Student: The target is a VOC domain-containing protein from Actinomycetes, possibly just one domain of it.

Its sequence is: MTEIRSLYPRLVVDGGDAALDFYAAALGAEITDRYTAGGRIVHAMVQVGPVRFAVKDEGDGDPAPTDGGPPVIIALEVDDADAVAERMLAAGARVVFPIDDHDYGDRGGRLADPFGHHWMIAARRADLTPDEIQARLDATTR

The starting minibinder is: RLEDIPYTPEELENDPRFTQVRKQRGRIAYYRYEDDDGEEYVFVLRYDPDEDVYRLIQQDPWREDYGFR

The predicted pose of the binder on its target:
């Protein structure tokens, strides 16, 4: 029997404990596990309401992010994009794309955290069909 | 790596180097800033209600593309 039971990202960072402090402050996260070896975090689990992600220190062939961040962008679906972004910015995140209203019917934007990971913040504002979304995108082309 | 010099609301409103570029909906404000050499930047400012000032938290070269990413 082969079932996928869950999916969560593992974020590689430089400065694991500082990263845990940031995620607790920025996201209201609870640190539910923290394991170290040689003074570095080999695994920590971060719980944010019903979802979770892991954090580990860079090393053993796992690099922390560089310029532009990793090719994975973590999307947060939230009730209030402005409030979440404000909290993250107060904790030290940077704006990549400002929070704004978008043709998809979302309000959201993109932030980079101090450890180089990118976060899309999105609050769904309108119930659009795929065809309606594609039509709006075609109309604003470029 | 910015100087931690606050800006008053009056200063942002009256100084022609600053142009508000988005409606402010919380404590985060966005301005276009043109320096004396004509170089343009986006300024991201956080409002401090206790002191009634804005503090610069991010400065980047100006970019007009705010599209979905």
């Amino acid at each position: 029997m082969t079932e996928i039971r869950s999916l969560y990202p593992r974020l590689v960072v430089d400065g694991g404990d500082a990263a845990l402090d940031f995620y607790a402050a920025a996201l209201g996260a609870e640190i539910t596990d923290r394991y170290t070896a040689g003074g570095r975090i080999v695994h920590a689990m971060v719980q944010v309401g019903p979802v979770r992600f892991a954090v580990k220190d860079e090393g053993d062939g796992d690099p922390a992010p560089t310029d532009g961040g990793p090719p994975v962008i973590i999307a947060l679906e939230v009730d209030d994009a402005d409030a979440v972004a404000e909290r993250m910015l107060a904790a030290g995140a940077r704006v990549v794309f400002p929070i704004d209203d978008h043709d998809y019917g979302d309000r959201g934007g993109r932030l980079a955290d101090p450890f180089g990971h990118h976060w899309m913040i999105a609050a769904r504002r309108a119930d659009l069909t795929p065809d309606e979304i594609q039509a709006r995108l075609d109309a604003t082309t470029r | 790596r910015l100087e931690d010099i606050p800006y008053t609301p009056e200063e942002l409103e009256n100084d022609p180097r600053f142009t508000q570029v988005r409606k402010q909906r919380g404590r985060i404000a966005y301005y276009r800033y043109e320096d004396d050499d004509g170089e343009e930047y986006v300024f991201v400012l956080r409002y401090d209600p206790d002191e009634d000032v804005y503090r610069l938290i991010q400065q980047d070269p100006w970019r007009e593309d705010y599209g979905f990413r």

Where is the site?

Tutor: It centers on the target's strand and loop residues from R94 to D103, with R107, R125 and a helix bearing D82, E86 and L89 alongside. All structures and binding effects here are computed estimates, untested by experiment. Each variant is compared with the parent, the best design so far.

Student: Binder Q58, on strand 4, lies against target R94 and V95 and hydrogen-bonds to the V95 backbone. What does Q58D do?

Tutor: It is predicted to diminish binding. No reliable placement emerges, but aspartate is shorter and has no side-chain donor, so it may lose that hydrogen bond.

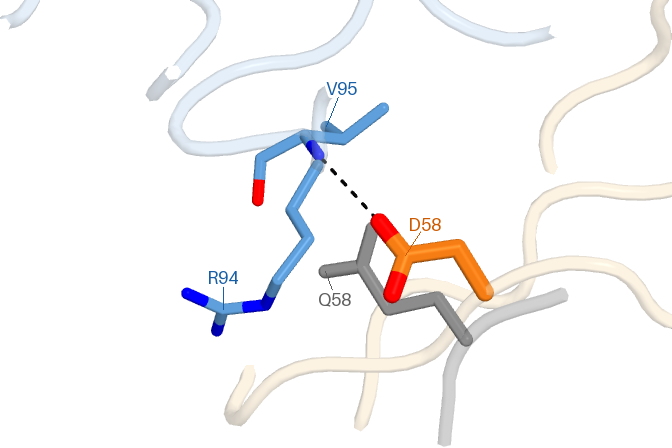
Q58D near target R94 and V95, with the old side chain gray, the new one orange and target residues blue. The close-ups each come from a single predicted structure, whose polar contacts are dashed; the text follows the consensus of the predictions, so the two can differ.

Student: And Q58E, beside the same R94 and V95?

Tutor: Predicted affinity is far lower, and the binding geometry is uncertain. Glutamate keeps glutamine's length, which suggests that the neutral amide matters more than a charge complementary to R94.

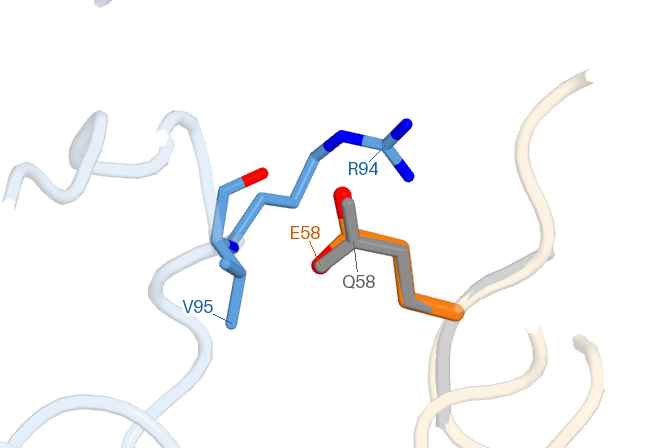
Q58E laid onto the parent's pose, with target R94 and V95.

Student: Binder Y66 touches target P98 from a loop. What about Y66Q?

Tutor: Predicted affinity is about unchanged, so the parent stays. Q66 finds no lasting partner, while binder F68 gains contact with target L137. The tyrosine's contact may be dispensable, or compensated for.

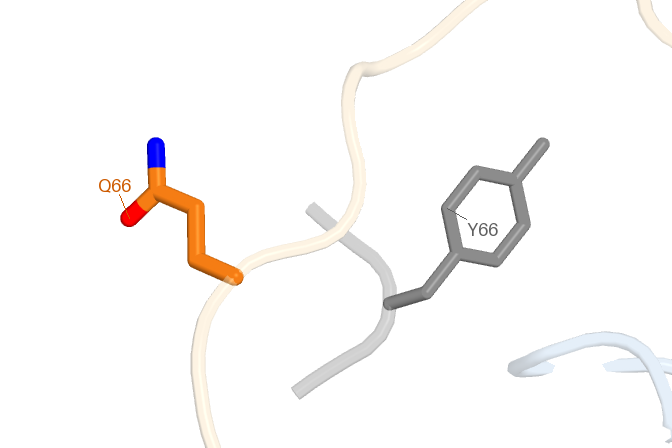
Y66Q, with the parent laid onto the variant's pose.

Student: On strand 2, binder Y30 rests against target V95 and P98. How does Y30Q fare?

Tutor: It is less likely to bind, by the model, and its contacts cannot be assigned reliably. A polar amide probably covers those nonpolar residues less well than a ring.

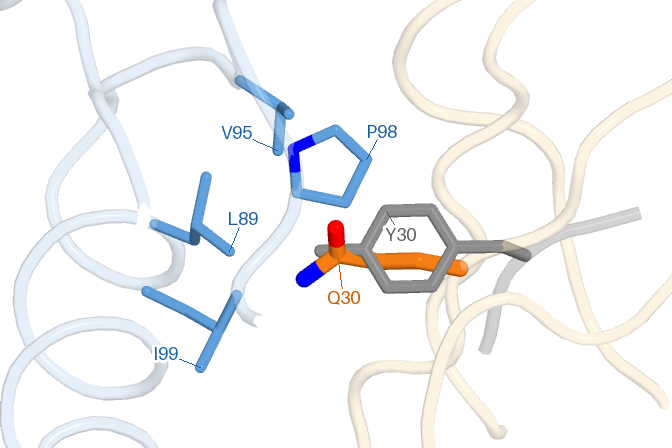
Y30Q with target L89, V95, P98 and I99.

Student: What if Y30R faces V95 and P98 instead?

Tutor: That mutation is predicted to diminish binding greatly. The model settles on no clear arrangement, though a charge against this hydrophobic patch is plausibly costly.

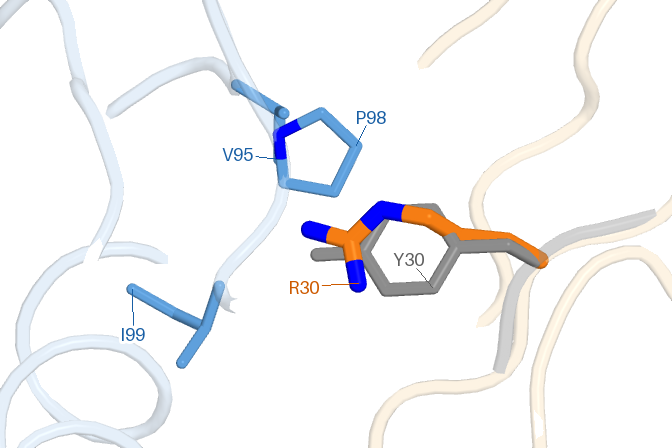
Y30R laid onto the parent's pose, with target V95, P98 and I99.

Student: Back at binder Q58, with its hydrogen bond to target V95, what does Q58I give?

Tutor: Much lower predicted affinity, with no trustworthy pose. Isoleucine's side chain cannot hydrogen-bond, so all three replacements fit the idea that this position needs a donor.

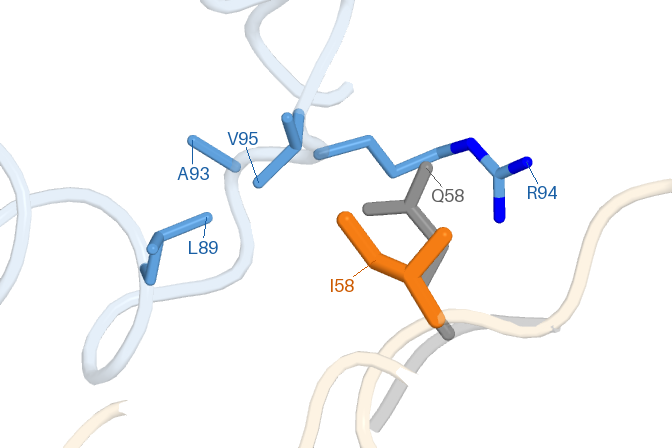
Q58I laid onto the parent's pose, with target L89, A93, R94 and V95.

Student: Binder I28, on strand 2, leans on E86 and L89 of the target helix. How about I28N?

Tutor: By the model, this variant is far less likely to bind. Its placement is unresolved, but small, polar asparagine presumably gives up hydrophobic contact with L89.

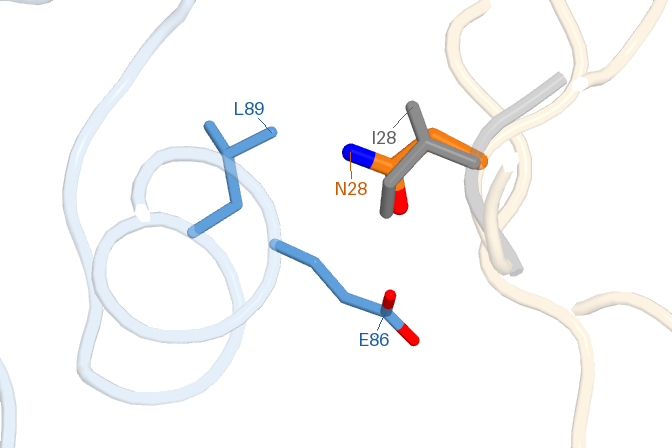
I28N laid onto the parent's pose, with target E86 and L89.

Student: Binder G26, in a loop, only grazes target E86. What happens with G26L?

Tutor: Predicted affinity is lower, and there are no dependable contacts to explain why. Leucine might crowd the helix, or the loop might need glycine's backbone freedom.

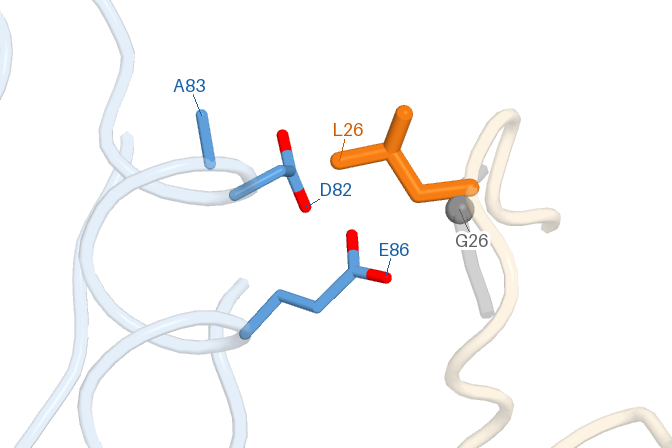
G26L with target D82, A83 and E86.

Student: Binder loop residue R22 contacts target P98 and forms a salt bridge with D100. What does R22A do?

Tutor: It is predicted to boost binding greatly, and this variant becomes the parent. The binder shifts, and A22 sits against D100. The backbone of binder K23 now hydrogen-bonds to target D100 and R107, and binder Y30 reaches target I99, while binder Y66 leaves P98. Removing the long side chain seems to allow a fit worth more than the salt bridge.

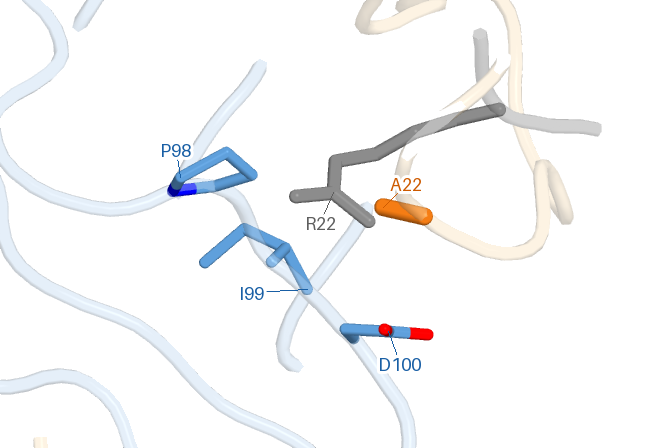
R22A with target P98, I99 and D100.

Student: Binder Y30 now covers target V95, P98 and I99. What about Y30M?

Tutor: Predicted affinity is far lower. Methionine retains V95 and P98 but misses I99. Together with the glutamine and arginine variants, this suggests that the patch needs a broad ring as well as nonpolar character.

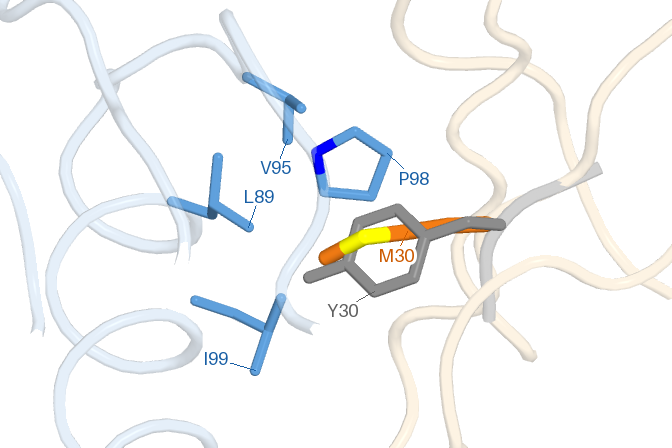
Y30M with target L89, V95, P98 and I99.

Student: Binder V42, on strand 3, makes no consistent contact with the target. And V42L?

Tutor: It is more likely to bind, by the model, and is carried forward. L42 brushes target V95 and P98, binder Y66 regains P98, and binder F68 loses contact with target L137. The longer side chain may fill space at the edge of the hydrophobic patch.

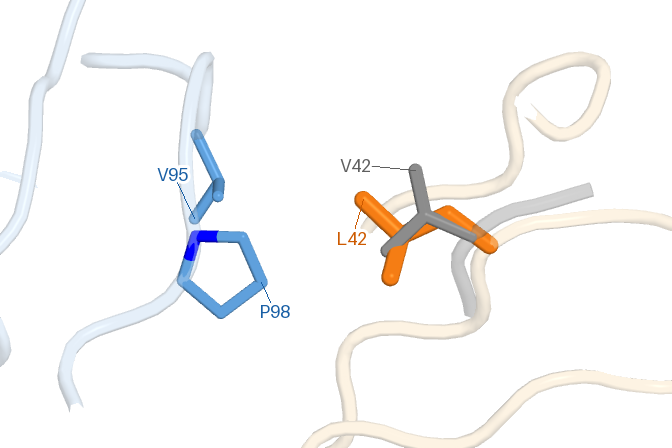
V42L with target V95 and P98.

Student: The binder's last residue, R69, touches target F97 and makes a backbone hydrogen bond to H102. What does R69Y change?

Tutor: Predicted affinity stays about level, so R69 remains. Tyrosine contacts target F97, H102, Y104, G108, G109, M120 and A122, and binder F68 meets Y104. However, the hydrogen bond disappears, as does binder Y66's contact with P98, so gains and losses may cancel.

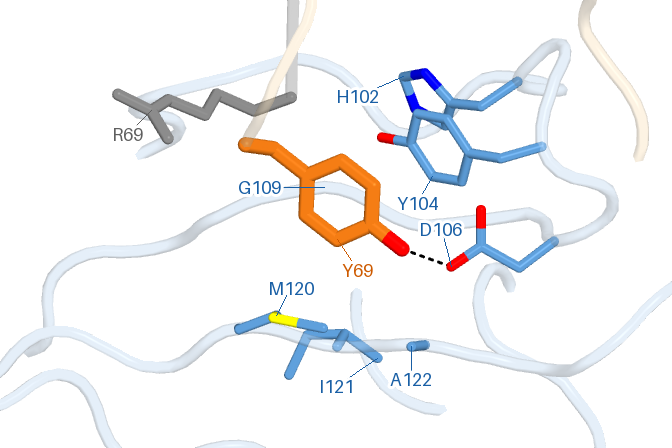
R69Y with target residues including H102, Y104, M120 and A122.

Student: Binder loop residue R25 forms a salt bridge with target D101 but also lies against the like-charged R107. How does R25W do?

Tutor: The mutation is predicted to diminish binding. Tryptophan rests on target R107 and R125 without the salt bridge, and binder D65 loses contact with target F97. Its bulk may disturb the fit elsewhere.

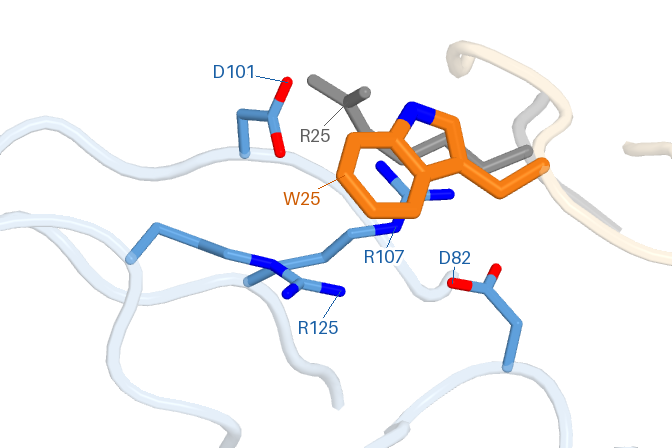
R25W with target D82, D101, R107 and R125.

Student: And R25S, replacing that same arginine beside D101 and R107?

Tutor: It is about as likely to bind, by the model, and the parent stays. Serine only skims target D82 and R107. Losing the salt bridge may be offset by relieving repulsion, which points to size as tryptophan's problem.

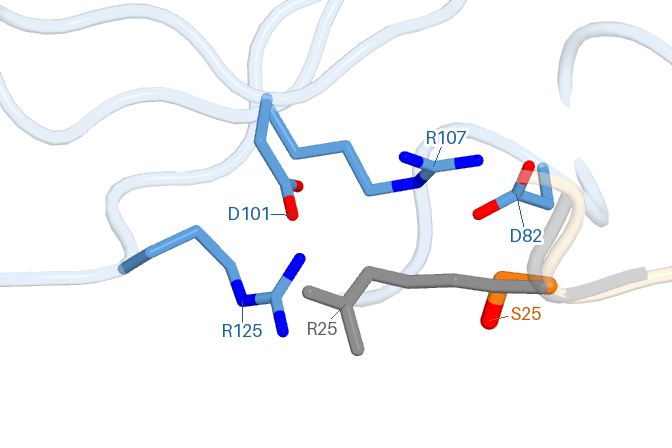
R25S with target D82, D101, R107 and R125.

Student: Binder F68, in the terminal loop, has no stable target partner in this parent. What about F68N?

Tutor: Predicted affinity is higher, making this variant the parent. N68 has no stable partner either, so contacts do not explain the gain. A polar residue may simply suit this loop better.

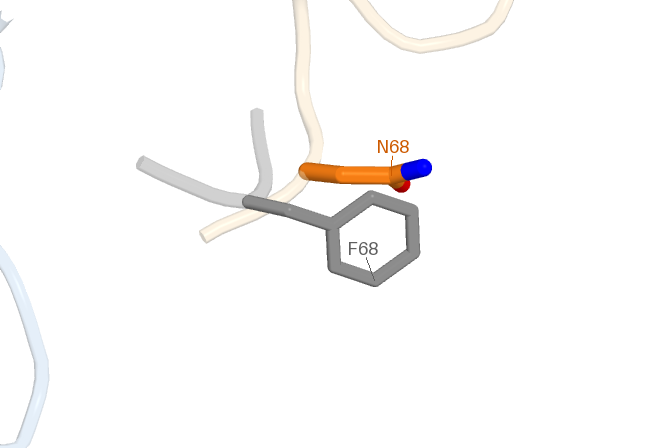
F68N in the binder, with no target residue close enough to draw.

Student: Binder loop residue K23 hydrogen-bonds through its backbone to target D100 and R107. What follows from K23S?

Tutor: There is little change in predicted affinity, so K23 stays. Serine keeps those bonds and adds side-chain hydrogen bonds to target D100, D101 and R107. These may only repay the cost of taking polar groups out of water.

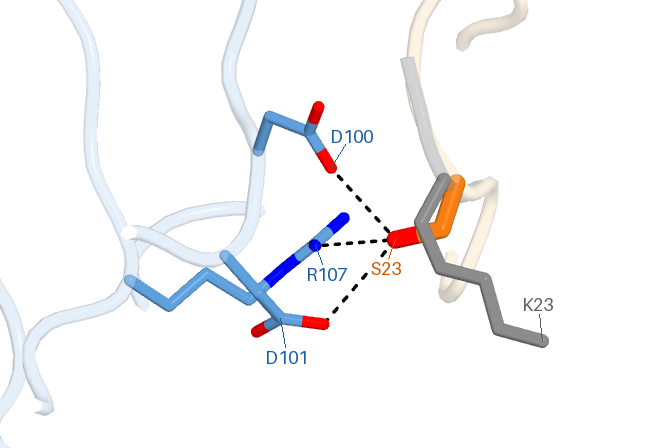
K23S with target D100, D101 and R107.

Student: Which design comes out best overall?

Tutor: The one carrying R22A, V42L and F68N. Its predicted affinity is far higher than the start's, and its interface is modeled with confidence.

Its sequence is: RLEDIPYTPEELENDPRFTQVAKQRGRIAYYRYEDDDGEEYLFVLRYDPDEDVYRLIQQDPWREDYGNR

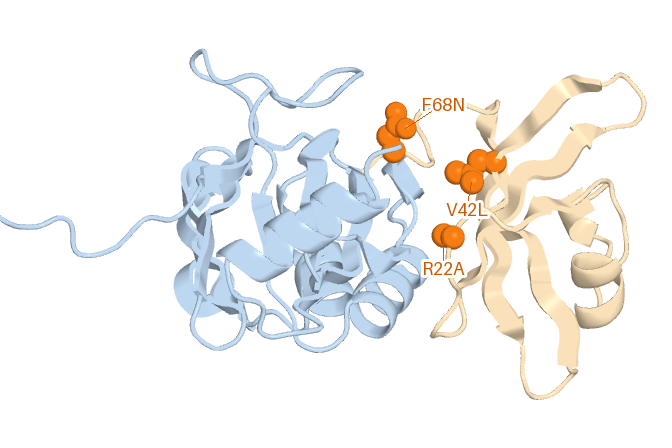
The whole final complex, with the target pale blue, the binder pale orange and side chains that differ from the start as orange spheres.

Student: So what does this target want from a binder?

Tutor: The predictions favor a hydrophobic center with polar anchors. Binder Y30 lays an aromatic ring over target V95, P98 and I99, with leucine at binder position 42 nearby, and nonpolar binder I28 meets the target helix at E86 and L89. Binder Q58 offers a neutral amide to the V95 backbone. Alanine is favored over arginine at binder position 22, apparently letting the neighboring backbone reach target D100 and R107. Asparagine is favored over phenylalanine at binder position 68, for unclear reasons.

Binder positions 23, 66 and 69 each tolerate the replacement tried, and position 25 accepts serine, so extra contacts alone need not raise predicted affinity. The predictions argue against acidic residues or isoleucine at 58, asparagine at 28, bulky hydrophobic residues at 25 or 26, and giving up the ring at 30.